# Designing an antibody against a Lentisphaera FHA domain

The target is an FHA domain containing protein from Lentisphaera, and the sequence here may be just one domain of it.

Target sequence: MKGIKKHRVAFLDIKRLDEQVQTYKLKEGDTIIGRTKDNSIQLAFPNISRHHSKISFSNETYSIEDLESTNGTYVNGISIAKCVLHPNDVIEIGDTHLFYYEREELIS

The binder, an antibody Fv, starts as: VH: QVQLKESGPGLVAPSQSLSITCTVSGFSLTDYNVHWVRQPPGKGLEWLGVILTNGRTHYNSALMSRVSISKDNSKSQVFLKMKSLQTDDTAMYYCARLNLDDDEDNKGGDYWGQGTSVTVSS VL: QAVVTQESALTTSPGETVTLTCRSSTGAITKRRFVNWVQEKPDHLFTGLIGGTSNRTPGVPARFSGSLIGDKAALTITGAQTEDEAIYFCALKYFQTLVFGGGTKLTVL

Folding the sequences together gives this model.
Amino acid sequence: MKGIKKHRVAFLDIKRLDEQVQTYKLKEGDTIIGRTKDNSIQLAFPNISRHHSKISFSNETYSIEDLESTNGTYVNGISIAKCVLHPNDVIEIGDTHLFYYEREELIS
Amino acid sequence: QVQLKESGPGLVAPSQSLSITCTVSGFSLTDYNVHWVRQPPGKGLEWLGVILTNGRTHYNSALMSRVSISKDNSKSQVFLKMKSLQTDDTAMYYCARLNLDDDEDNKGGDYWGQGTSVTVSS
Amino acid sequence: QAVVTQESALTTSPGETVTLTCRSSTGAITKRRFVNWVQEKPDHLFTGLIGGTSNRTPGVPARFSGSLIGDKAALTITGAQTEDEAIYFCALKYFQTLVFGGGTKLTVL
């Protein structure tokens, strides 16, 4: 039996207050998060900067970076400049929570 | 007419605590962060901390064990509390609404209170 | 902690253009590091001039402008007036902390 190839795919479950969870599949390019429509993920609320945070992929890991936002980017309750994301990390931007997780998918 | 006004005790004995109230008008504390800054006599400005719209706080690391910022959104009041005062805590104390990014949609400018004098003397 | 450096004093004359600078110990000030400028006049009167590097507070005269020049932030007063004699502080935001420069005393003669 030939070896089954797998790769990890990362997701964000995005929840704000009592709103429905929305799932976003991360790509290997940069994912910009912010208030305006030109972001990869738009969080259109006043307490979120126009370009607030960036998720990037390098060395098979995702990292999140605060883009000098007014109110900060938080991972597991801690204000960050840049950090590597691990499964079950909770990102907070304004009043929005983004739950980071990974799944393995088969490469056909 | 954005306004901020500080009210404090004036004179405080060493080792005691300081409480200053910043009363704001012309804007809501749910929409804007408020900063605290002080200026010792003849010296420059020292940032003390900030309270964000959602109530999160950040402090000057040199002072964070002694400084606490809180607010009451419904009363339009921000509170600075500082413990274990010494004579070098003598300063003018200010609250300010500062626009610390280039977001033109969240404009309205930088506004400072007139300040309140605090003297720490035995 | 980062250190923010300003000229200690500058002298200009009415009608002249003067530029005050603000430098970060952490390196060049990029467009992502926002700079605020505040004016201090007697007695302890602070007027916010510029936020977010270049945005004037409503009511501040147009002769005041903020920008980045080379590795530094700059406050330019185009056509200085005698009432511009004051102390000017810049402030830099490092993530969730704010650091003031030492202030520049501007004399207008």

Binder residues carry H: for the heavy chain or L: for the light chain, while target residues have no prefix. Numbering runs sequentially along each chain.

The site consists mostly of loops. It offers the basic R35 and R50, the acidic D66, E68 and E92, a polar stretch from S69 to N71, and the aromatic Y74.

At the start, aspartates in CDR-H3 pair with the two arginines, CDR-H2 meets N71, Y74 and E92, and H:N33 hydrogen-bonds to N71. The light chain lies along the stretch from D66 to G72. All structures and outcomes here are computed rather than measured.

## H:L52I, H:D103Y and H:D105S

Were the binder to carry H:L52I, H:D103Y and H:D105S, how would it fare against the target? It is predicted to do worse than the starting design.

H:I52 rests against N71 as the leucine does. In CDR-H3, however, both replaced aspartates give up salt bridges to R35: the tyrosine lies against R35 and P46, and the serine finds no lasting partner. Lost charge pairing is a plausible cause, though no swap is isolated.

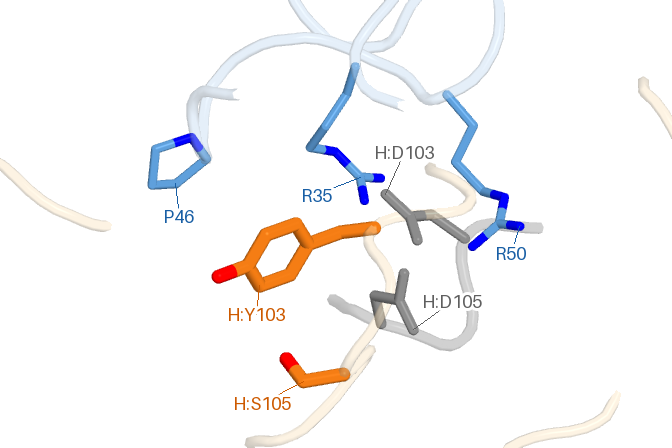
H:D103Y and H:D105S, with old side chains gray, new ones orange, and the target's R35, P46 and R50 blue. Dashes in these pictures mark polar contacts in a single prediction; the text counts only contacts that most of the models share.

## H:R56H

Does H:R56H sacrifice binding strength? Yes, the predicted loss is large.

In CDR-H2, H:R56 leans on Y74 and forms a salt bridge with E92. Histidine is shorter and mostly uncharged, so it may fail to replace those contacts in this setting. The candidate has no reliable bound model in which to check.

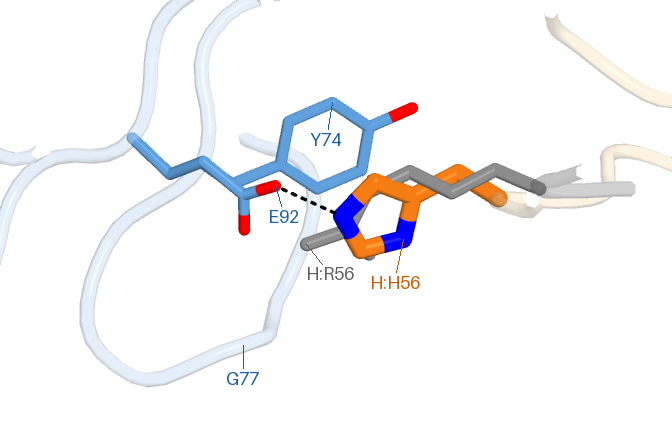
H:R56H beside Y74, G77 and E92.

## H:D101N, L:Y94P and L:F95D

Does binding rise after H:D101N, L:Y94P and L:F95D? No, it is predicted to stay about flat, and the swaps are not kept.

H:N101 preserves the hydrogen bond to T70, which apparently needs no charge. In CDR-L3, L:Y94 only grazes E68, whereas L:F95 sits against D66, E68 and A81; neither replacement holds a contact. The H:D102 salt bridge to R50 also goes, while H:N54 gains a hydrogen bond to the G94 backbone. The contacts do not readily explain why so much loss costs so little.

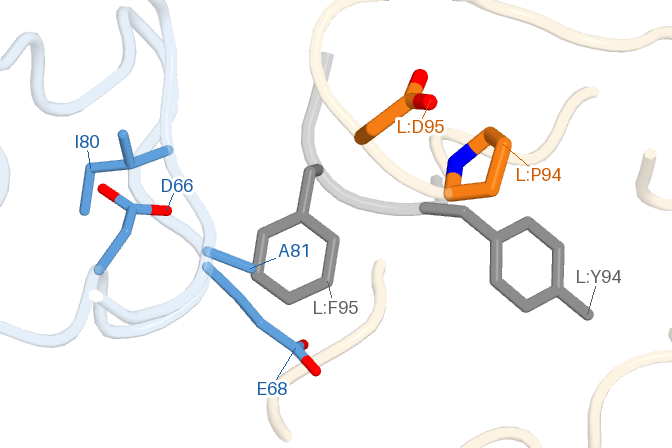
L:F95D and L:Y94P near D66, E68 and A81.

## H:H58W

True or false: would H:H58W favor binding relative to the starting design? False; it is predicted to disfavor binding strongly.

H:H58, in CDR-H2, both touches Y74 and hydrogen-bonds to it. With tryptophan, no dependable complex emerges, perhaps because the larger ring cannot fit the same geometry.

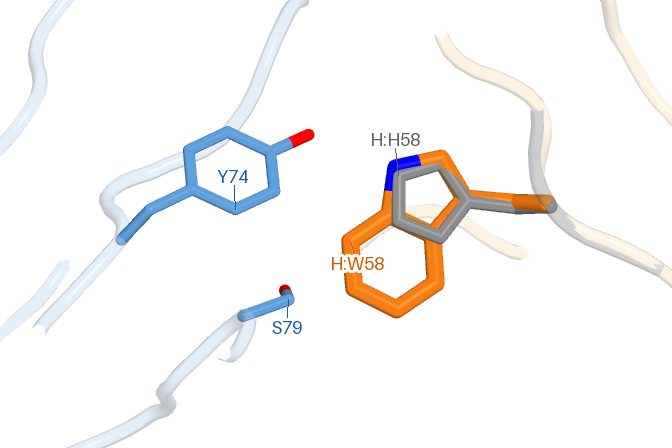
H:H58W near Y74 and S79, with the candidate laid onto the earlier design's pose.

## L:R32A, L:F34Y and L:F95I

How would a candidate with L:R32A, L:F34Y and L:F95I compare? It is predicted to bind worse than the starting design.

The CDR-L1 positions make only glancing contact, before and after. L:I95 still reaches A81 but loses D66 and E68, including the hydrogen bond from its own backbone to E68, and L:K93 slips off T70. Since the candidate with L:F95D holds level, lost phenylalanine contacts alone are a doubtful explanation. Removing a positive charge near E68 may contribute.

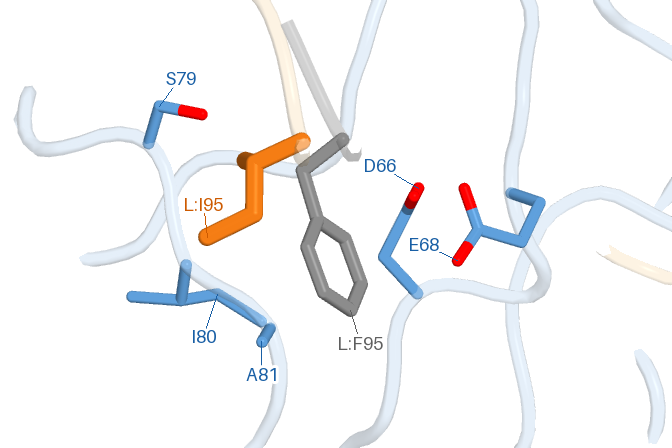
L:F95I beside D66, E68 and A81.

## H:H58P, H:D102E and H:E104Q

Do H:H58P, H:D102E and H:E104Q cost binding strength? Yes, a great deal in the prediction.

The swaps affect a partner of Y74, a salt bridge to R50 and a residue that only brushes R50, respectively. The binder can no longer be placed with confidence. Proline cannot reproduce the histidine's hydrogen bond and may distort the backbone, but its share of the loss is unknown.

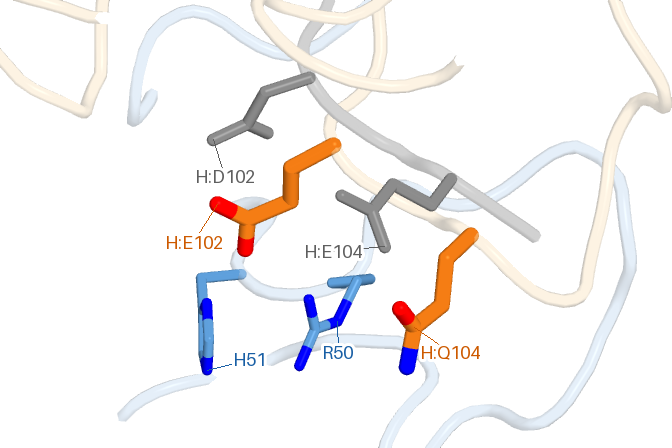
H:D102E and H:E104Q near the target's R50 and H51.

## H:H58Y

Does binding rise with H:H58Y alone? No, computed binding falls steeply.

Tyrosine offers a ring and a hydrogen-bonding group, as histidine does, yet gives no trustworthy complex. The contact with Y74 probably depends on histidine's compact size and the placement of its nitrogens.

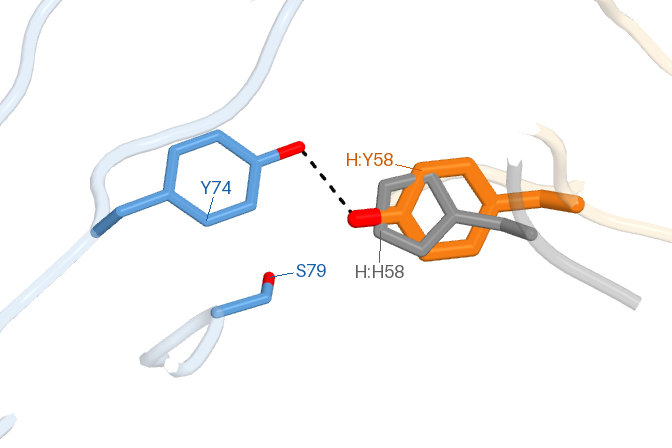
H:H58Y beside Y74 and S79.

## H:R56K, H:H58E and H:D101V

Is it true that H:R56K, H:H58E and H:D101V would favor binding? No, they are expected to weaken it greatly.

The original residues engage E92, Y74 and T70, and this candidate finds no convincing placement. Lysine keeps the charge but lacks arginine's flat head, glutamate has no ring for Y74, and valine's side chain cannot hydrogen-bond to T70. Any of these could matter.

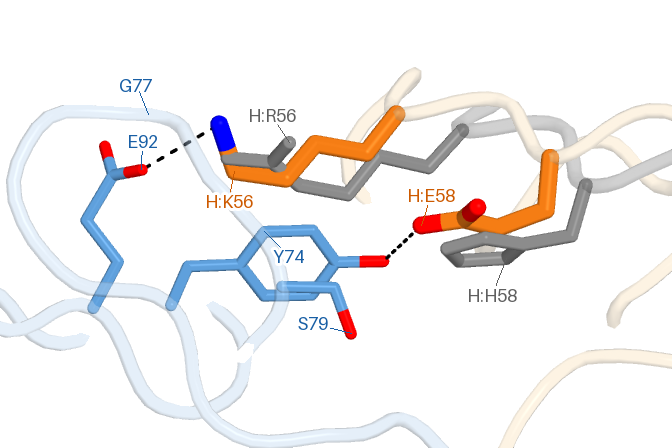
H:R56K and H:H58E near Y74, G77, S79 and E92.

## H:E104Y

Were the binder to carry H:E104Y, how would it fare? It is expected to be on par with the starting design, which remains the best design so far.

H:E104 hardly reaches R50, and the tyrosine makes no stable contact, so this CDR-H3 position seems peripheral. L:F95 also loses its packing against D66 and E68, without evident cost.

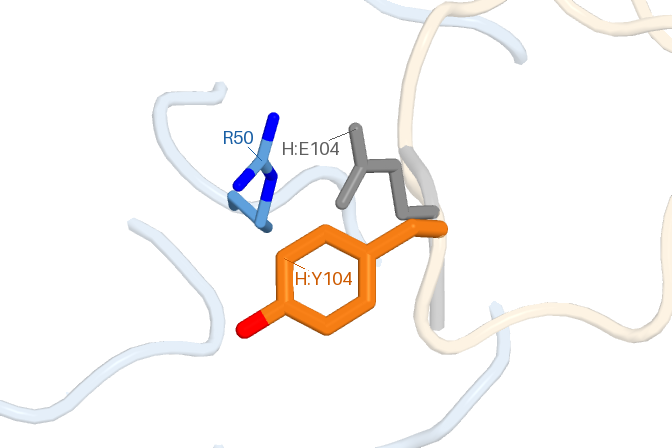
H:E104Y near R50.

## L:K93R

Does L:K93R sacrifice binding strength? No, predicted strength improves, and this candidate becomes the best design so far.

In CDR-L3, the lysine touches T70 and hydrogen-bonds to the S69 backbone. Arginine bonds to the backbones of both E68 and S69, probably because its branched head can span neighboring carbonyls. Elsewhere, H:R56 gains a hydrogen bond to the G77 backbone and L:Q96 gains one to D66.

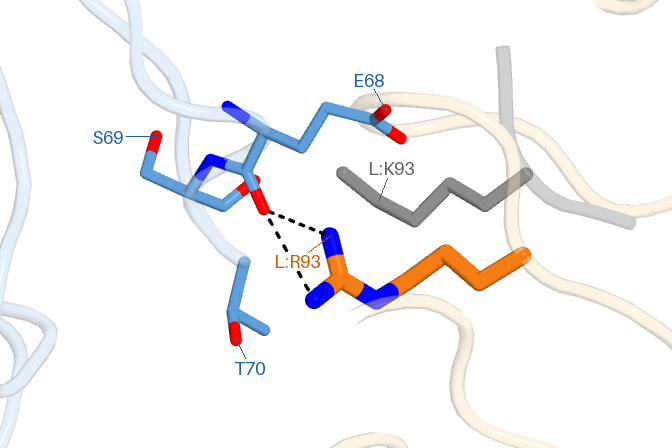
L:K93R beside E68, S69 and T70.

## H:R56Y

With L:K93R in place, does binding rise after H:R56Y? No, it is predicted to fall sharply.

The arginine being replaced engages Y74, the G77 backbone and E92. Tyrosine leaves the binding mode uncertain, and its bulky, neutral ring may be a poor match for the acidic E92.

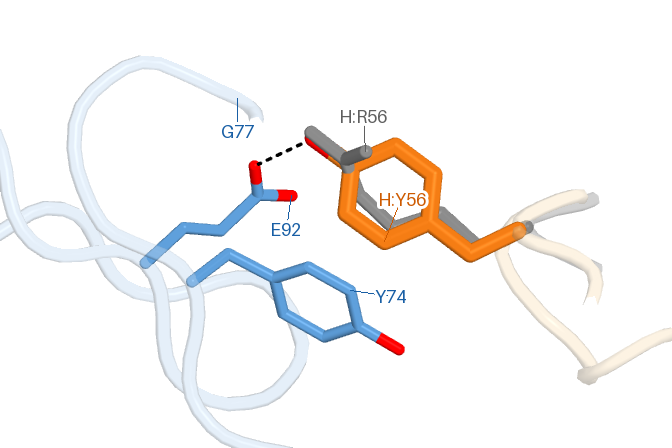
H:R56Y near Y74, G77 and E92.

## H:R56W and L:F95N

True or false: would H:R56W with L:F95N favor binding? False; modelled binding is far worse than for the best design so far.

The swaps remove the same arginine and the ring that lies against E68 and A81, and no reliable complex results. Given the tyrosine result and the tolerance seen with L:F95D, tryptophan is the likelier cause, though it is not tested alone.

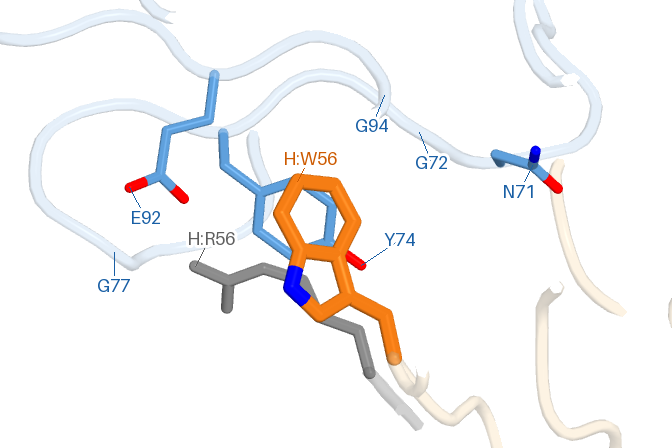
H:R56W among N71, Y74, G77 and E92.

## H:L52I and H:D105E

How would the binder fare with H:L52I and H:D105E? It is predicted to do better than the best design so far, and both swaps carry forward.

Isoleucine keeps the contact with N71. H:D105 has no persistent partner in the L:K93R design, whereas H:E105 forms a salt bridge with R35. Glutamate's extra reach is a plausible benefit, but the isoleucine may help too. The gain comes even though H:H58 loses its packing against Y74.

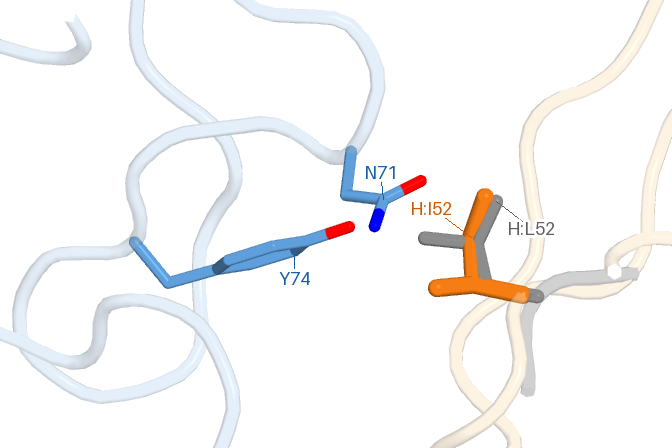
H:L52I beside N71 and Y74.

## H:R56H, H:N99K and L:T97I

Do H:R56H, H:N99K and L:T97I give up binding strength? No, computed strength improves, and all three swaps are kept.

H:H56 nestles against Y74, G77 and E92. It trades the arginine's salt bridge for a hydrogen bond to E92 and drops the bond to the G77 backbone. H:H58 regains its packing against Y74 and H:E105 settles against R35, while H:N54 loses a hydrogen bond to E92 and L:R93 leaves T70.

Why does histidine work here when it fares so badly in the starting design? The contacts do not say. Neither companion position holds the target before or after, so those swaps, or the ones already kept, may act by adjusting the loops.

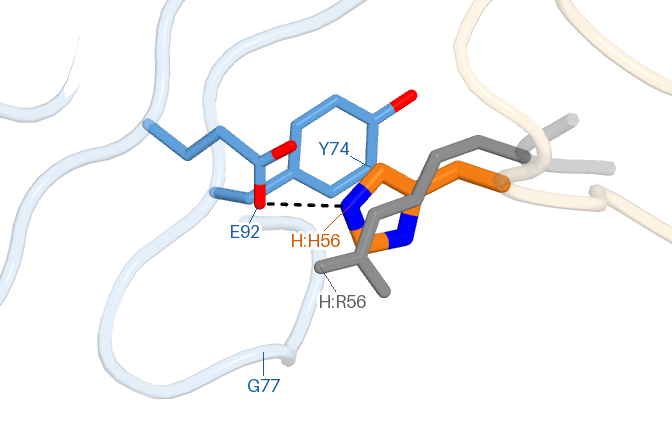
H:R56H with Y74, G77 and E92.

## H:T53V, H:D103I and L:R33L

Does binding rise after H:T53V, H:D103I and L:R33L? No, it falls a long way in the prediction, and the binder sits differently on the target.

H:D103 loses its salt bridges to R35 and R50, and L:R33 loses its own to E68. In the new arrangement, H:I103 touches R35 and A44, L:L33 has no firm contact, and H:V53 meets D38, whereas the threonine skims N47 and N71. The charge pairs may help orient the binder.

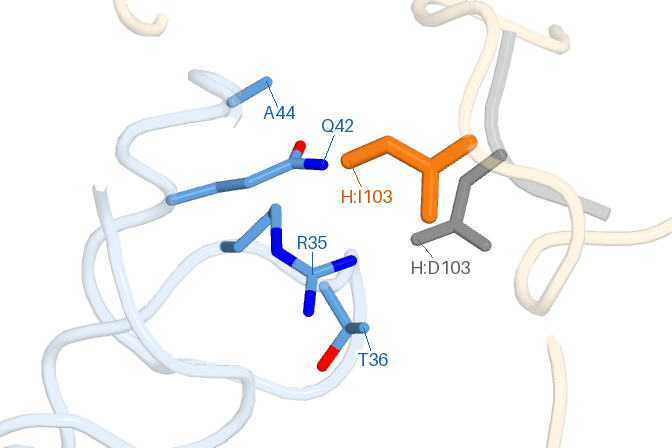
H:D103I near R35, T36, Q42 and A44, with the old binder laid onto the new pose.

## H:I52S, L:R33D and L:Y94K

Is it true that H:I52S, L:R33D and L:Y94K would favor binding? No, they are predicted to disfavor it heavily.

None of the new side chains holds the target. Serine gives up the packing against N71, aspartate replaces the partner of E68 with a like charge, and the faint touch of L:Y94 on E68 disappears. L:Q96 also lets go of D66 and N71, and H:H56 of G77. A regained salt bridge from H:E105 to R35 evidently cannot compensate.

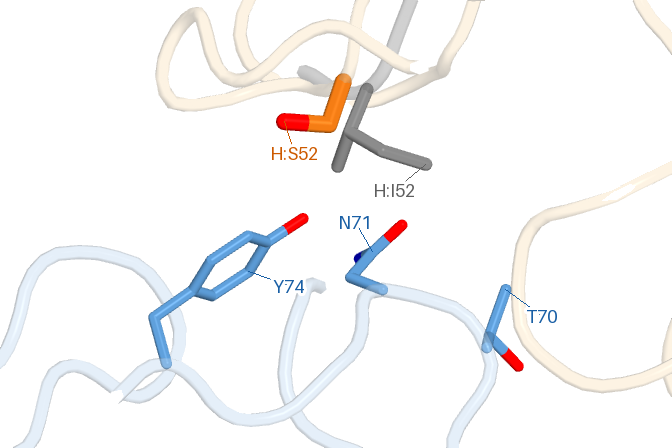
H:I52S near T70, N71 and Y74.

## H:I52M, H:T53V and L:Y94T

Were the binder to carry H:I52M, H:T53V and L:Y94T, how would it do? It is expected to fare far worse than the best design so far.

Of the replaced residues, only H:I52 makes firm contact, with N71, and the candidate has no dependable bound structure. Methionine may fit poorly there, but H:T53V also appears in another much poorer candidate, so the cause stays open.

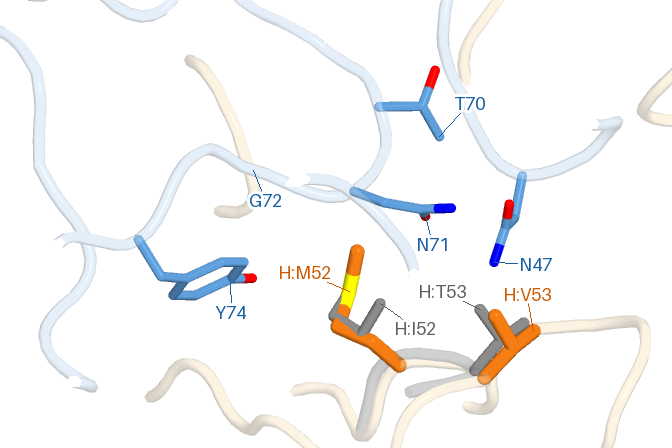
H:I52M and H:T53V near N47, N71 and Y74, with the candidate laid onto the earlier design's pose.

## H:D103R

Does H:D103R sacrifice binding strength? Yes, the expected loss is large.

The aspartate pairs with both R35 and R50, while arginine brings a positive charge close to R35. It does touch R35 and hydrogen-bond to the P46 backbone, and elsewhere H:N54 bonds to E92 and H:E105 pairs with R35. Repulsion and the lost salt bridges appear to outweigh all of that.

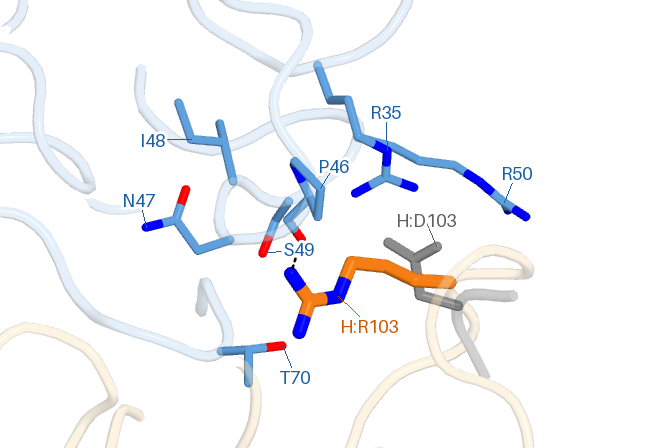
H:D103R beside R35, P46 and R50.

## The resulting design

The best design overall carries H:L52I, H:R56H, H:N99K, H:D105E, L:K93R and L:T97I. It is predicted to bind far better than the start, with a confidently modelled interface.

Final sequence: VH: QVQLKESGPGLVAPSQSLSITCTVSGFSLTDYNVHWVRQPPGKGLEWLGVIITNGHTHYNSALMSRVSISKDNSKSQVFLKMKSLQTDDTAMYYCARLKLDDDEENKGGDYWGQGTSVTVSS VL: QAVVTQESALTTSPGETVTLTCRSSTGAITKRRFVNWVQEKPDHLFTGLIGGTSNRTPGVPARFSGSLIGDKAALTITGAQTEDEAIYFCALRYFQILVFGGGTKLTVL

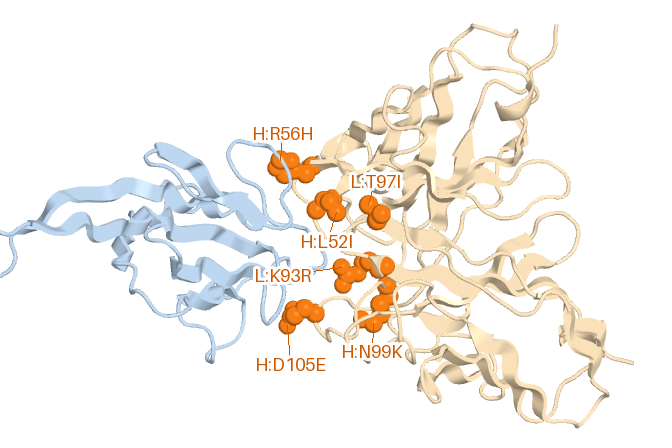
The whole final complex, with the target pale blue, the binder pale orange, and side chains that differ from the start as orange spheres.

## What does this target want from a binder?

The predictions favor acidic side chains facing R35 and R50, above all H:D103, with H:D102 and H:E105 in support. Facing E68 they favor arginines: L:R93 for the backbone of E68 and S69 and, on less direct evidence, L:R33 for the charge of E68.

Around N71, they favor the packing of a branched hydrophobic residue such as H:I52, alongside the polar H:N33 and L:Q96. At Y74 they favor keeping H:H58, since every candidate that replaces it does far worse. Position H:56 suits a side chain that both lies against Y74 and bonds to E92, meaning arginine, or histidine in the company of the other retained swaps. H:E104 looks more forgiving, as does L:F95 in at least one combination.

The predictions argue against a positive charge at H:103, against tyrosine or tryptophan at H:56 or H:58, and against trading the charge pairs with R35, R50 and E68 for hydrophobic contact.